# Fitting a nanobody to the helices of an Mrr-like domain

The starting design is a nanobody that lays all three CDR loops against a largely helical surface of its target, the restriction system protein Mrr-like N-terminal domain-containing protein from the Patescibacteria group. Every structure and binding effect described here is computed, and none is measured.

Target sequence: MVKRIAGELYQRASINDLILFCLLTKKPSCDFEDLVNECFRNFPKVFCFSKIKKWPDSRKLDRPLRTLRKKKLIKGSPEKGFSLTSTGKQRAEEVVKSFRQEKLKI

Starting nanobody: QVQLVESGGGLVQPGGSLRLSCAASRSISGILIMGWYRQAPGKERESVASHLIAGTTEYADSVKGRFTISRDNAKNTVYLQMNSLKPEDTAVYYCTTFTARGLTESWGQGTQVTVSS

Predicted structure:
């Protein structure tokens, strides 16, 4: 179910890793609004407002996006869209494998 | 839900080759992992080969150098080329997918591969 991810997945994945996961299926890039939407759809408990949990809180992407760009795991900008670098793709695939492994335990 | 249909299994002599095919009911371009598992009688199911969405391939140590996984996105099909087959490769082979939506696994019904004199 798209809106529910088991709590053990959150314990092992950083918010940075969640964003990398969300970018992995977006071709060739993903503008900021689409990225916020994708992150909220996949991980609503992480990316919602604290009071109004039905709404995405885009502020939760600000620092993570800066960190990911500084680490050269993503490239681009809010205006031109974001995409994974080759290193970012490798890290995102590790996140995918981790989710699959944890899903099998649940 | 992705429906998966395997084909290409059968009986082959040691040293022979088989090519397994897995046709998906919809586009595979957004599937995070496509792969092959196998299960021999009395043994646990094991991963054989995986093709991740960004292009990484991974193989069980027992099949490295002999098996090759590939995908054809235009045909929505994943292949497993199996060369230099050994009796130990005898198993039911399952095609699997892991999708981003819901983190959902799908499995085919399996195809029997038998390596015997």
């Amino acid at each position: 179910m798209v809106k529910r991810i088991a709590g053990e997945l959150y314990q092992r994945a950083s918010i940075n890793d969640l964003i990398l996961f969300c970018l992995l299926t977006k071709k060739p890039s993903c503008d900021f609004e689409d990225l916020v939407n994708e992150c909220f759809r996949n991980f609503p408990k992480v990316f919602c407002f604290s009071k109004i949990k039905k709404w995405p809180d885009s502020r939760k992407l600000d620092r993570p996006l800066r960190t990911l760009r500084k680490k050269k795991l993503i490239k681009g900008s809010p205006e031109k869209g974001f995409s994974l670098t080759s290193t970012g793709k490798q890290r995102a695939e590790e996140v995918v494998k981790s989710f699959r492994q944890e899903k099998l335990k649940i | 839900q992705v429906q998966l249909v395997e084909s290409g299994g059968g009986l082959v002599q040691p040293g022979g080759s088989l090519r397994l095919s897995c046709a998906a009911s919809r586009s595979i371009s957004g599937i995070l992992i496509m792969g092959w598992y196998r299960q021999a009688p009395g043994k646990e199911r094991e991963s054989v080969a995986s093709h991740l969405i960004a292009g990484t391939t991974e193989y069980a140590d027992s099949v490295k150098g002999r098996f090759t996984i590939s995908r054809d996105n235009a045909k929505n099909t994943v292949y497993l080329q199996m060369n230099s087959l050994k009796p130990e490769d005898t198993a039911v082979y399952y095609c699997t997918t892991f999708t981003a939506r819901g983190l959902t696994e799908s499995w085919g019904q399996g195809t029997q591969v038998t390596v015997s004199s």

Numbering runs sequentially along each chain, with no antibody scheme. Residues belong to the nanobody unless marked as the target's.

In CDR1, L32 rests against target F21, L24 and V96, while I33 meets target V96 and R100. CDR2 hydrogen-bonds to target E93 and pairs E58 with target K97. In CDR3, F98 lies against target V96 and R100, L103 touches target I5, F21 and F99, and E105 forms a salt bridge with target R100. Each round modifies the parent sequence, the best design so far, and is compared with it.

## CDR1 and CDR3

Q: What do S29R, L32S and R101F do together?

A: Predicted affinity is lower, so the parent sequence stays. F101 replaces an arginine near the like-charged target R41 and reaches target F21 and N42. But S32 loses target F21 and L24, and R29 finds no lasting partner. The lost hydrophobic contact may outweigh the gain.

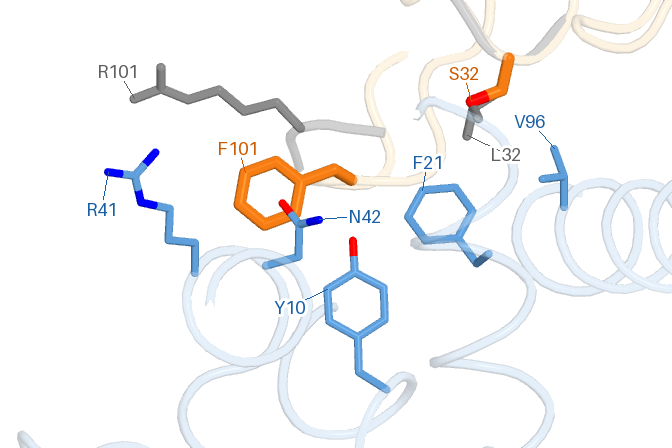
R101F and L32S near target F21, R41, N42 and V96, with old side chains gray, new ones orange and target residues blue. These views use one predicted model apiece and draw its polar contacts as dashes; some don't hold up in repeat predictions, and the text doesn't count them.

Q: How about T56E, F98L and E105G?

A: The variant comes out far behind in the prediction, with no reliable placement on the target. Possible causes include putting an acid where T56 bonded to acidic target E93, and removing the ring that covered target V96 and R100.

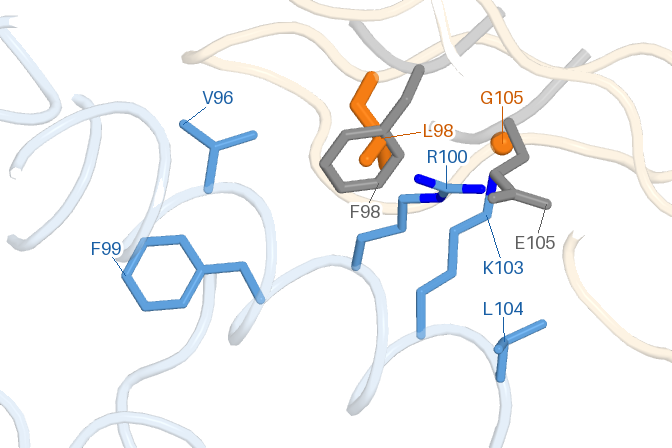
F98L and E105G with target V96, F99, R100 and K103.

Q: What happens with I33Y, F98V and G102Y?

A: They are predicted to weaken binding sharply, and the docking becomes uncertain. Both I33 and F98 touched target V96 and R100, so that patch is remodelled from two sides. Tyrosine may also crowd the spot where G102's backbone bonded to target K103.

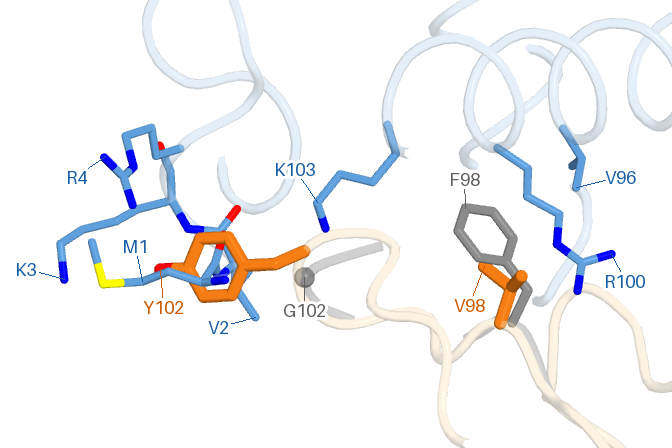
G102Y and F98V, overlaid on the earlier pose, with target V96, R100 and K103.

Q: Where do G30N, T99G and T104E lead?

A: The variant comes out ahead in the prediction and becomes the parent sequence. N30 settles against target T25, which glycine only brushed. G99 and E104 make little contact, but R101 moves clear of target R41, perhaps easing repulsion. No one substitution can take the credit.

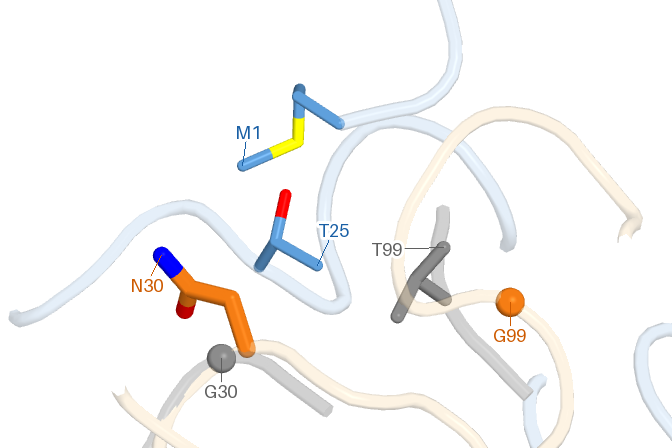
G30N and T99G with target M1 and T25.

## CDR2 and the hydrophobic contacts beside it

Q: What is the effect of A54T, F98E and L103Q?

A: Predicted affinity is much lower, and no dependable complex emerges. F98 and L103 met greasy target residues, including V96 and F99, which polar replacements probably suit poorly. Threonine also adds bulk where A54 sat against target K89 and E93.

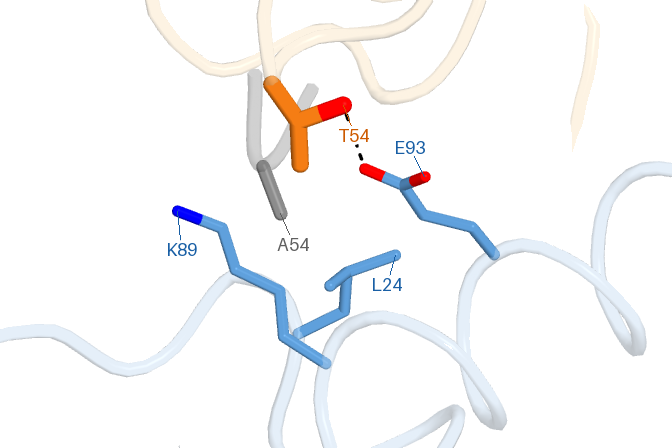
A54T with target L24, K89 and E93.

Q: How does the design take L32P, F98L and E104T?

A: It falls far behind in the prediction, without a settled binding position. E104 hardly reached the target, so suspicion falls on the two residues touching target V96, L32 and F98, though their effects cannot be separated here.

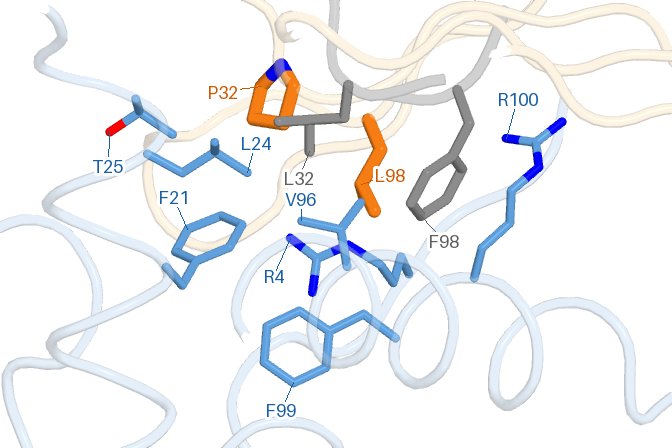
L32P and F98L with target F21, T25, V96 and R100.

Q: What about L52F, E104G and E105G?

A: This set is predicted to weaken binding greatly. F52 still meets target E93 and K97, but G105 cannot pair with target R100. The nanobody shifts, separating I53 from target L24 and breaking A54's backbone bond to target E93. The larger ring or a floppier CDR3 could be responsible.

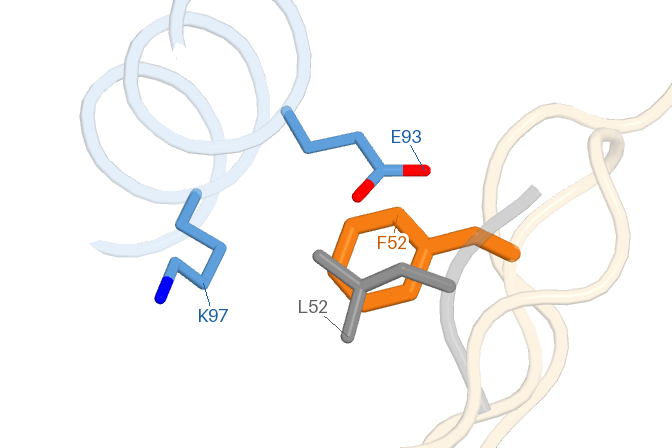
L52F with target E93 and K97.

Q: What comes of I53D, T56Q and L103F?

A: Predicted affinity drops steeply, and the model cannot place the nanobody with any certainty. Aspartate brings a charge to where I53 touched hydrophobic target L24, a likely mismatch. The longer Q56 and bulkier F103 may also disturb their contacts with target E93 and F99, respectively.

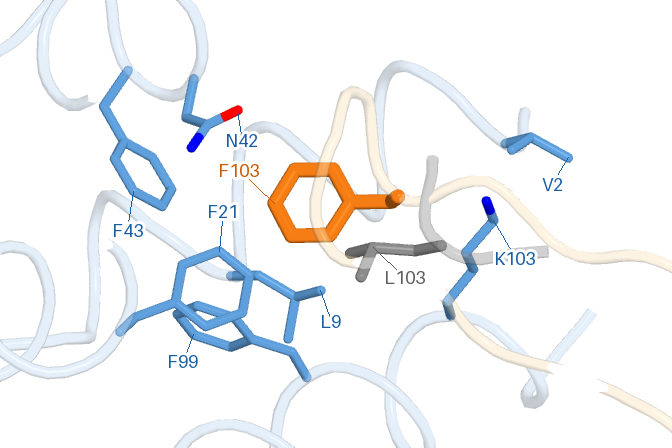
L103F with target L9, F21, F43 and F99.

Q: How do L32P, A54S and T56S fare?

A: Predicted affinity is higher, and all three enter the parent sequence. P32 keeps target V96 and trades target F21 for T25. The new hydroxyl of S54 bonds to target E93, while S56 only grazes it. Y37 gains a hydrogen bond to target R100 as E105 loses its salt bridge there. Proline is evidently tolerable at 32, which points toward F98L in the earlier round that combined them.

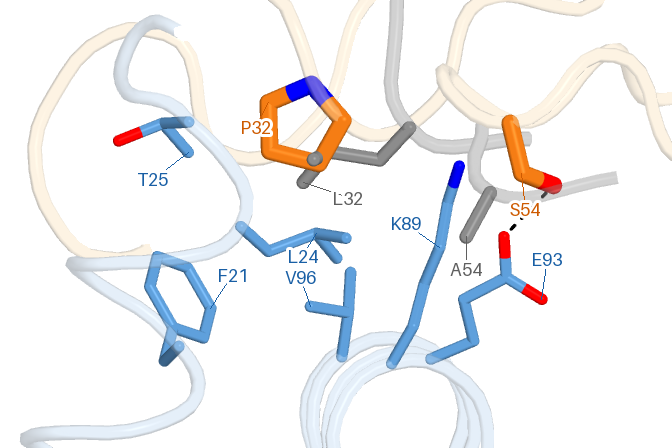
L32P and A54S with target F21, T25, E93 and V96.

## Around target V96, K97 and R100

Q: What follows from P32K, F98L and E105D?

A: The variant lands far behind in the prediction, with no trustworthy pose. Lysine puts a charge where P32 met target T25 and V96, and leucine replaces the ring touching target V96, F99 and R100. Either seems likelier to matter than position 105, which had little contact.

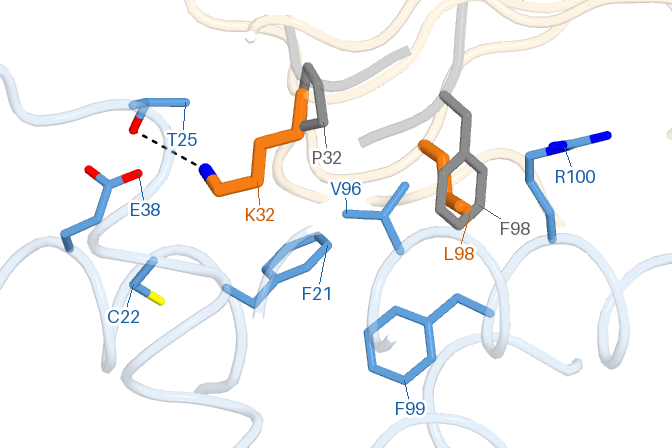
F98L and P32K with target F21, T25, V96 and R100.

Q: And I33E, E58D and E105L?

A: These substitutions are predicted to strengthen binding, and they carry forward. E33 exchanges isoleucine's nonpolar contacts for a salt bridge with target R100, which Y37 now leaves. D58 keeps the pairing with target K97. L105 lies against target K103 and L104, W107 joins it at target L104, and F98 reaches target F21. Charge and greasy surface both appear better matched.

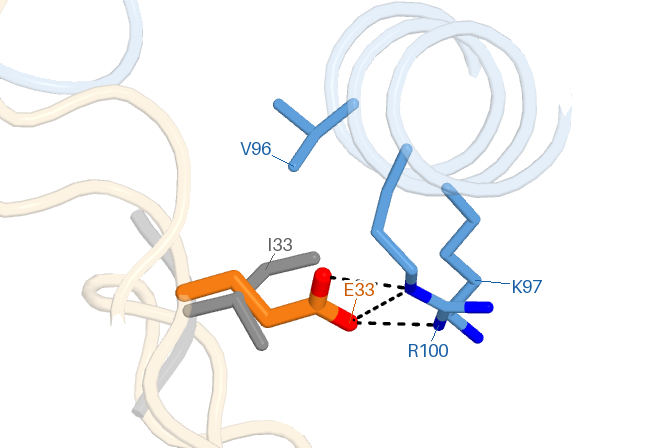
I33E with target V96, K97 and R100.

Q: What do E33D, L52M and G102D bring?

A: Predicted affinity is far lower. D33 keeps the salt bridge to target R100, and M52 keeps leucine's partners. However, D102 loses the backbone bond that glycine now makes to target N42, and both P32 and F98 leave target F21, which may explain the cost.

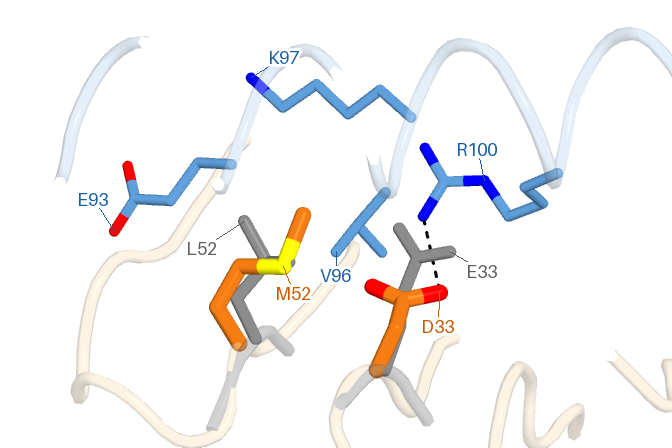
L52M and E33D with target E93, V96, K97 and R100.

Q: How does the combination of P32L, E33D and I53V do?

A: It comes out well behind in the prediction. L32 loses target T25, and the smaller V53 gives up its close fit with target L24 and T25. D33 again holds target R100 while F98 again leaves target F21, so the shorter acid may subtly alter how the nanobody sits.

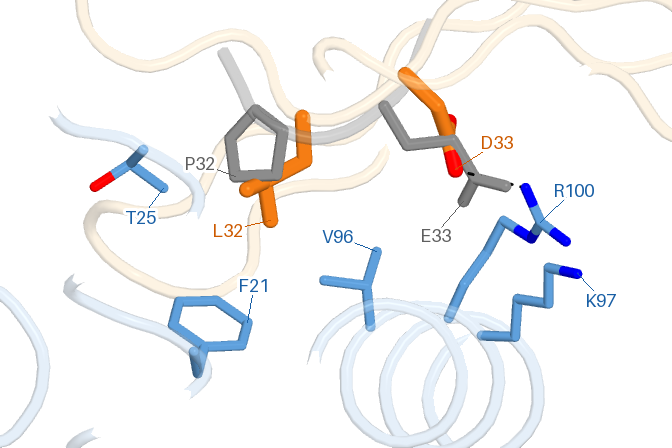
P32L and E33D with target F21, T25, V96 and R100.

## The loops around target F21

Q: What is the result of G99L, R101Y and L103V?

A: The prediction is for much weaker binding. Y101 replaces a like-charge encounter with a hydrogen bond to target R41, and L99 makes no lasting contact. V103, though, loses the cluster that leucine now occupies: target L9, Y10, F21, F43 and F99. That loss plausibly dominates.

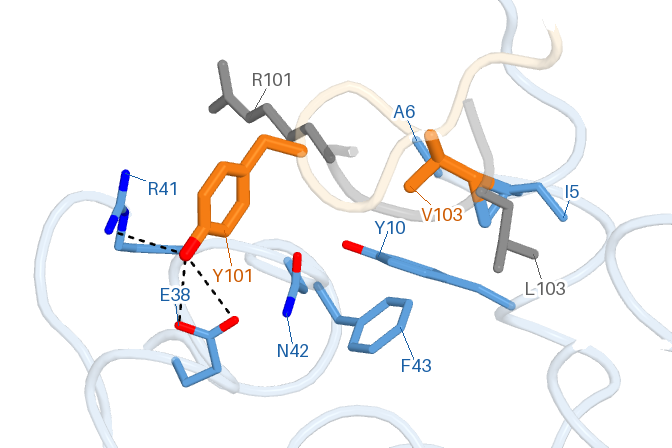
L103V and R101Y with target A6, Y10, R41, N42 and F43.

Q: What if the substitutions are I53L, F98E and G102H?

A: The design trails far behind in the prediction. E98 loses target F21, V96 and K103, H102 drops the bond to target N42, and L53 only skims target L24 and T25. The nanobody moves, breaking D58's salt bridge to target K97. An acid seems a poor substitute for the ring, even beside target R100.

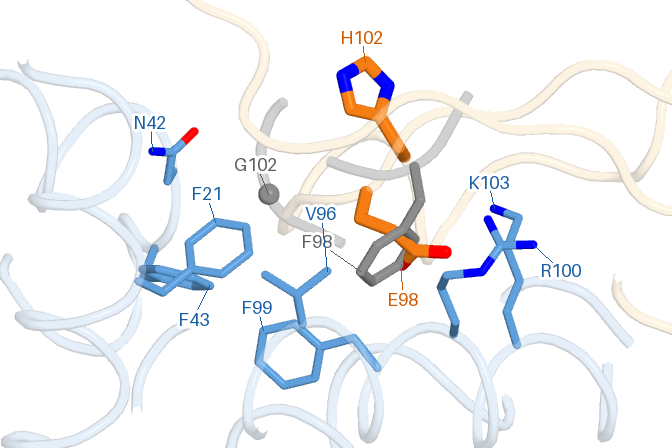
F98E and G102H with target F21, N42, V96, F99 and R100.

Q: How do I53M, G102N and L105G play out?

A: Predicted affinity is markedly lower, and the nanobody sits differently. M53 slides from target L24 toward K26, N102 no longer bonds to target N42, and G105 has no side chain to cover target K103 and L104. Several supports go at once, probably compounding the damage.

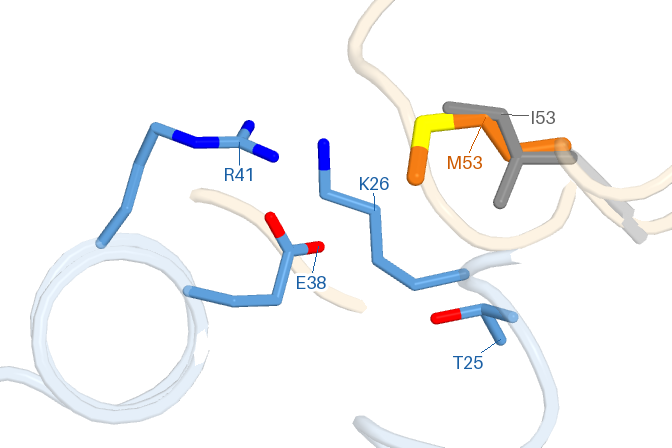
I53M, with the old binder overlaid on the new pose, near target T25 and K26.

Q: What do S50T, F98I and R101Q change?

A: They are predicted to weaken binding substantially. T50 gains contact with target R100, and Q101 removes the positive charge near target R41. But I98 keeps only target R100, and I53 leaves target L24 and T25. Isoleucine apparently cannot span the surface that phenylalanine covers.

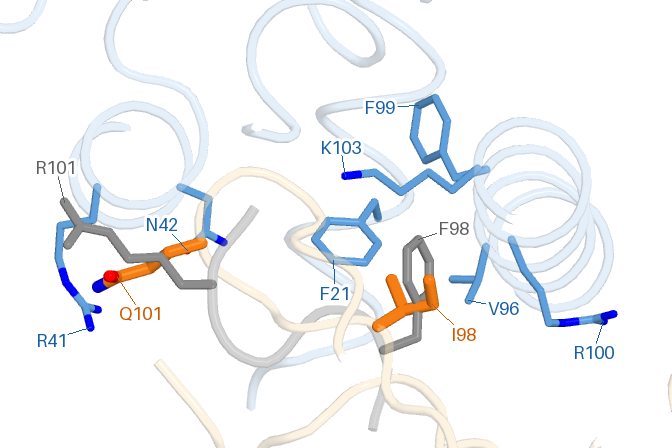
F98I and R101Q with target F21, R41, V96, F99 and R100.

Q: How does the interface respond to P32M, E33W and L52H?

A: The variant comes out far behind in the prediction. M32 keeps proline's partners, but W33 touches target R100 without pairing with its charge, and H52 loses target V96 and K97. D58's salt bridge to target K97 also goes, so lost charge pairing is a likely contributor.

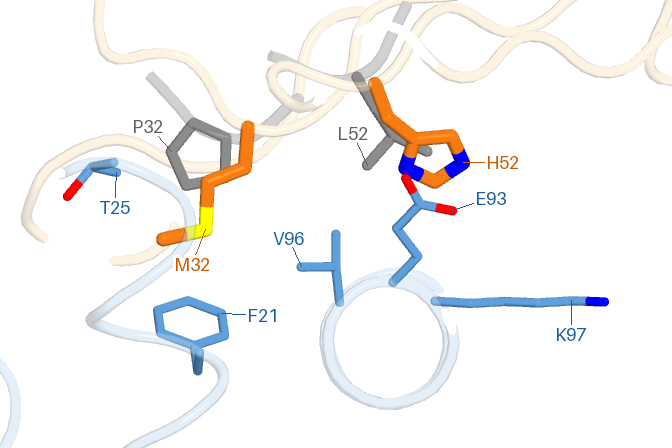
P32M and L52H with target F21, T25, E93, V96 and K97.

## What this target wants

The best design carries G30N, L32P, I33E, A54S, T56S, E58D, T99G, T104E and E105L. It comes out far ahead of the start in the prediction, with a confidently modelled interface.

Final nanobody: QVQLVESGGGLVQPGGSLRLSCAASRSISNIPEMGWYRQAPGKERESVASHLISGSTDYADSVKGRFTISRDNAKNTVYLQMNSLKPEDTAVYYCTTFGARGLELSWGQGTQVTVSS

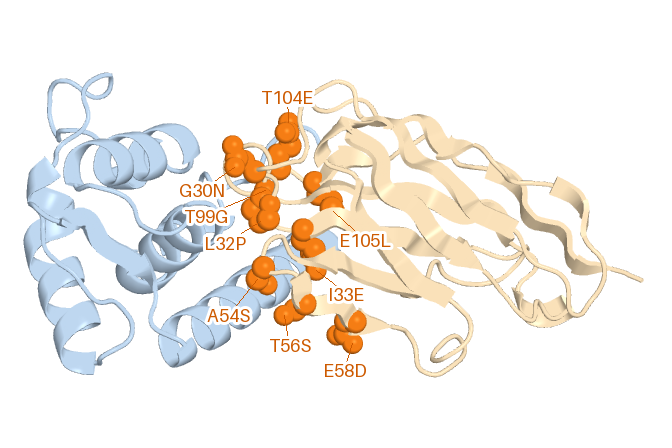
The whole final complex, with the target pale blue, the nanobody pale orange and side chains that differ from the start as orange spheres.

Because substitutions came in groups, preferences at single positions are inferences. The predictions favor a hydrophobic center: phenylalanine at 98 across target F21, V96, F99 and R100, and leucine at 103 among target L9, Y10, F21, F43 and F99. Around these, they favor proline at 32 against target T25 and V96, leucine at 52 along target E93, V96 and K97, isoleucine at 53 against target L24 and T25, and leucine at 105 beside target L104.

At the polar sites, the predictions favor glutamate at 33 for target R100, an acid at 58 for target K97, and small hydroxyl side chains at 54 and 56 for target E93. Glycine at 102 seems to let the backbone reach target N42.

They argue against replacing F98, L103, I53, L52 or G102, since every variant that does so falls far behind, even with a similar side chain. Shortening E33 also looks costly, and removing R101's charge near target R41 never makes up for the accompanying losses.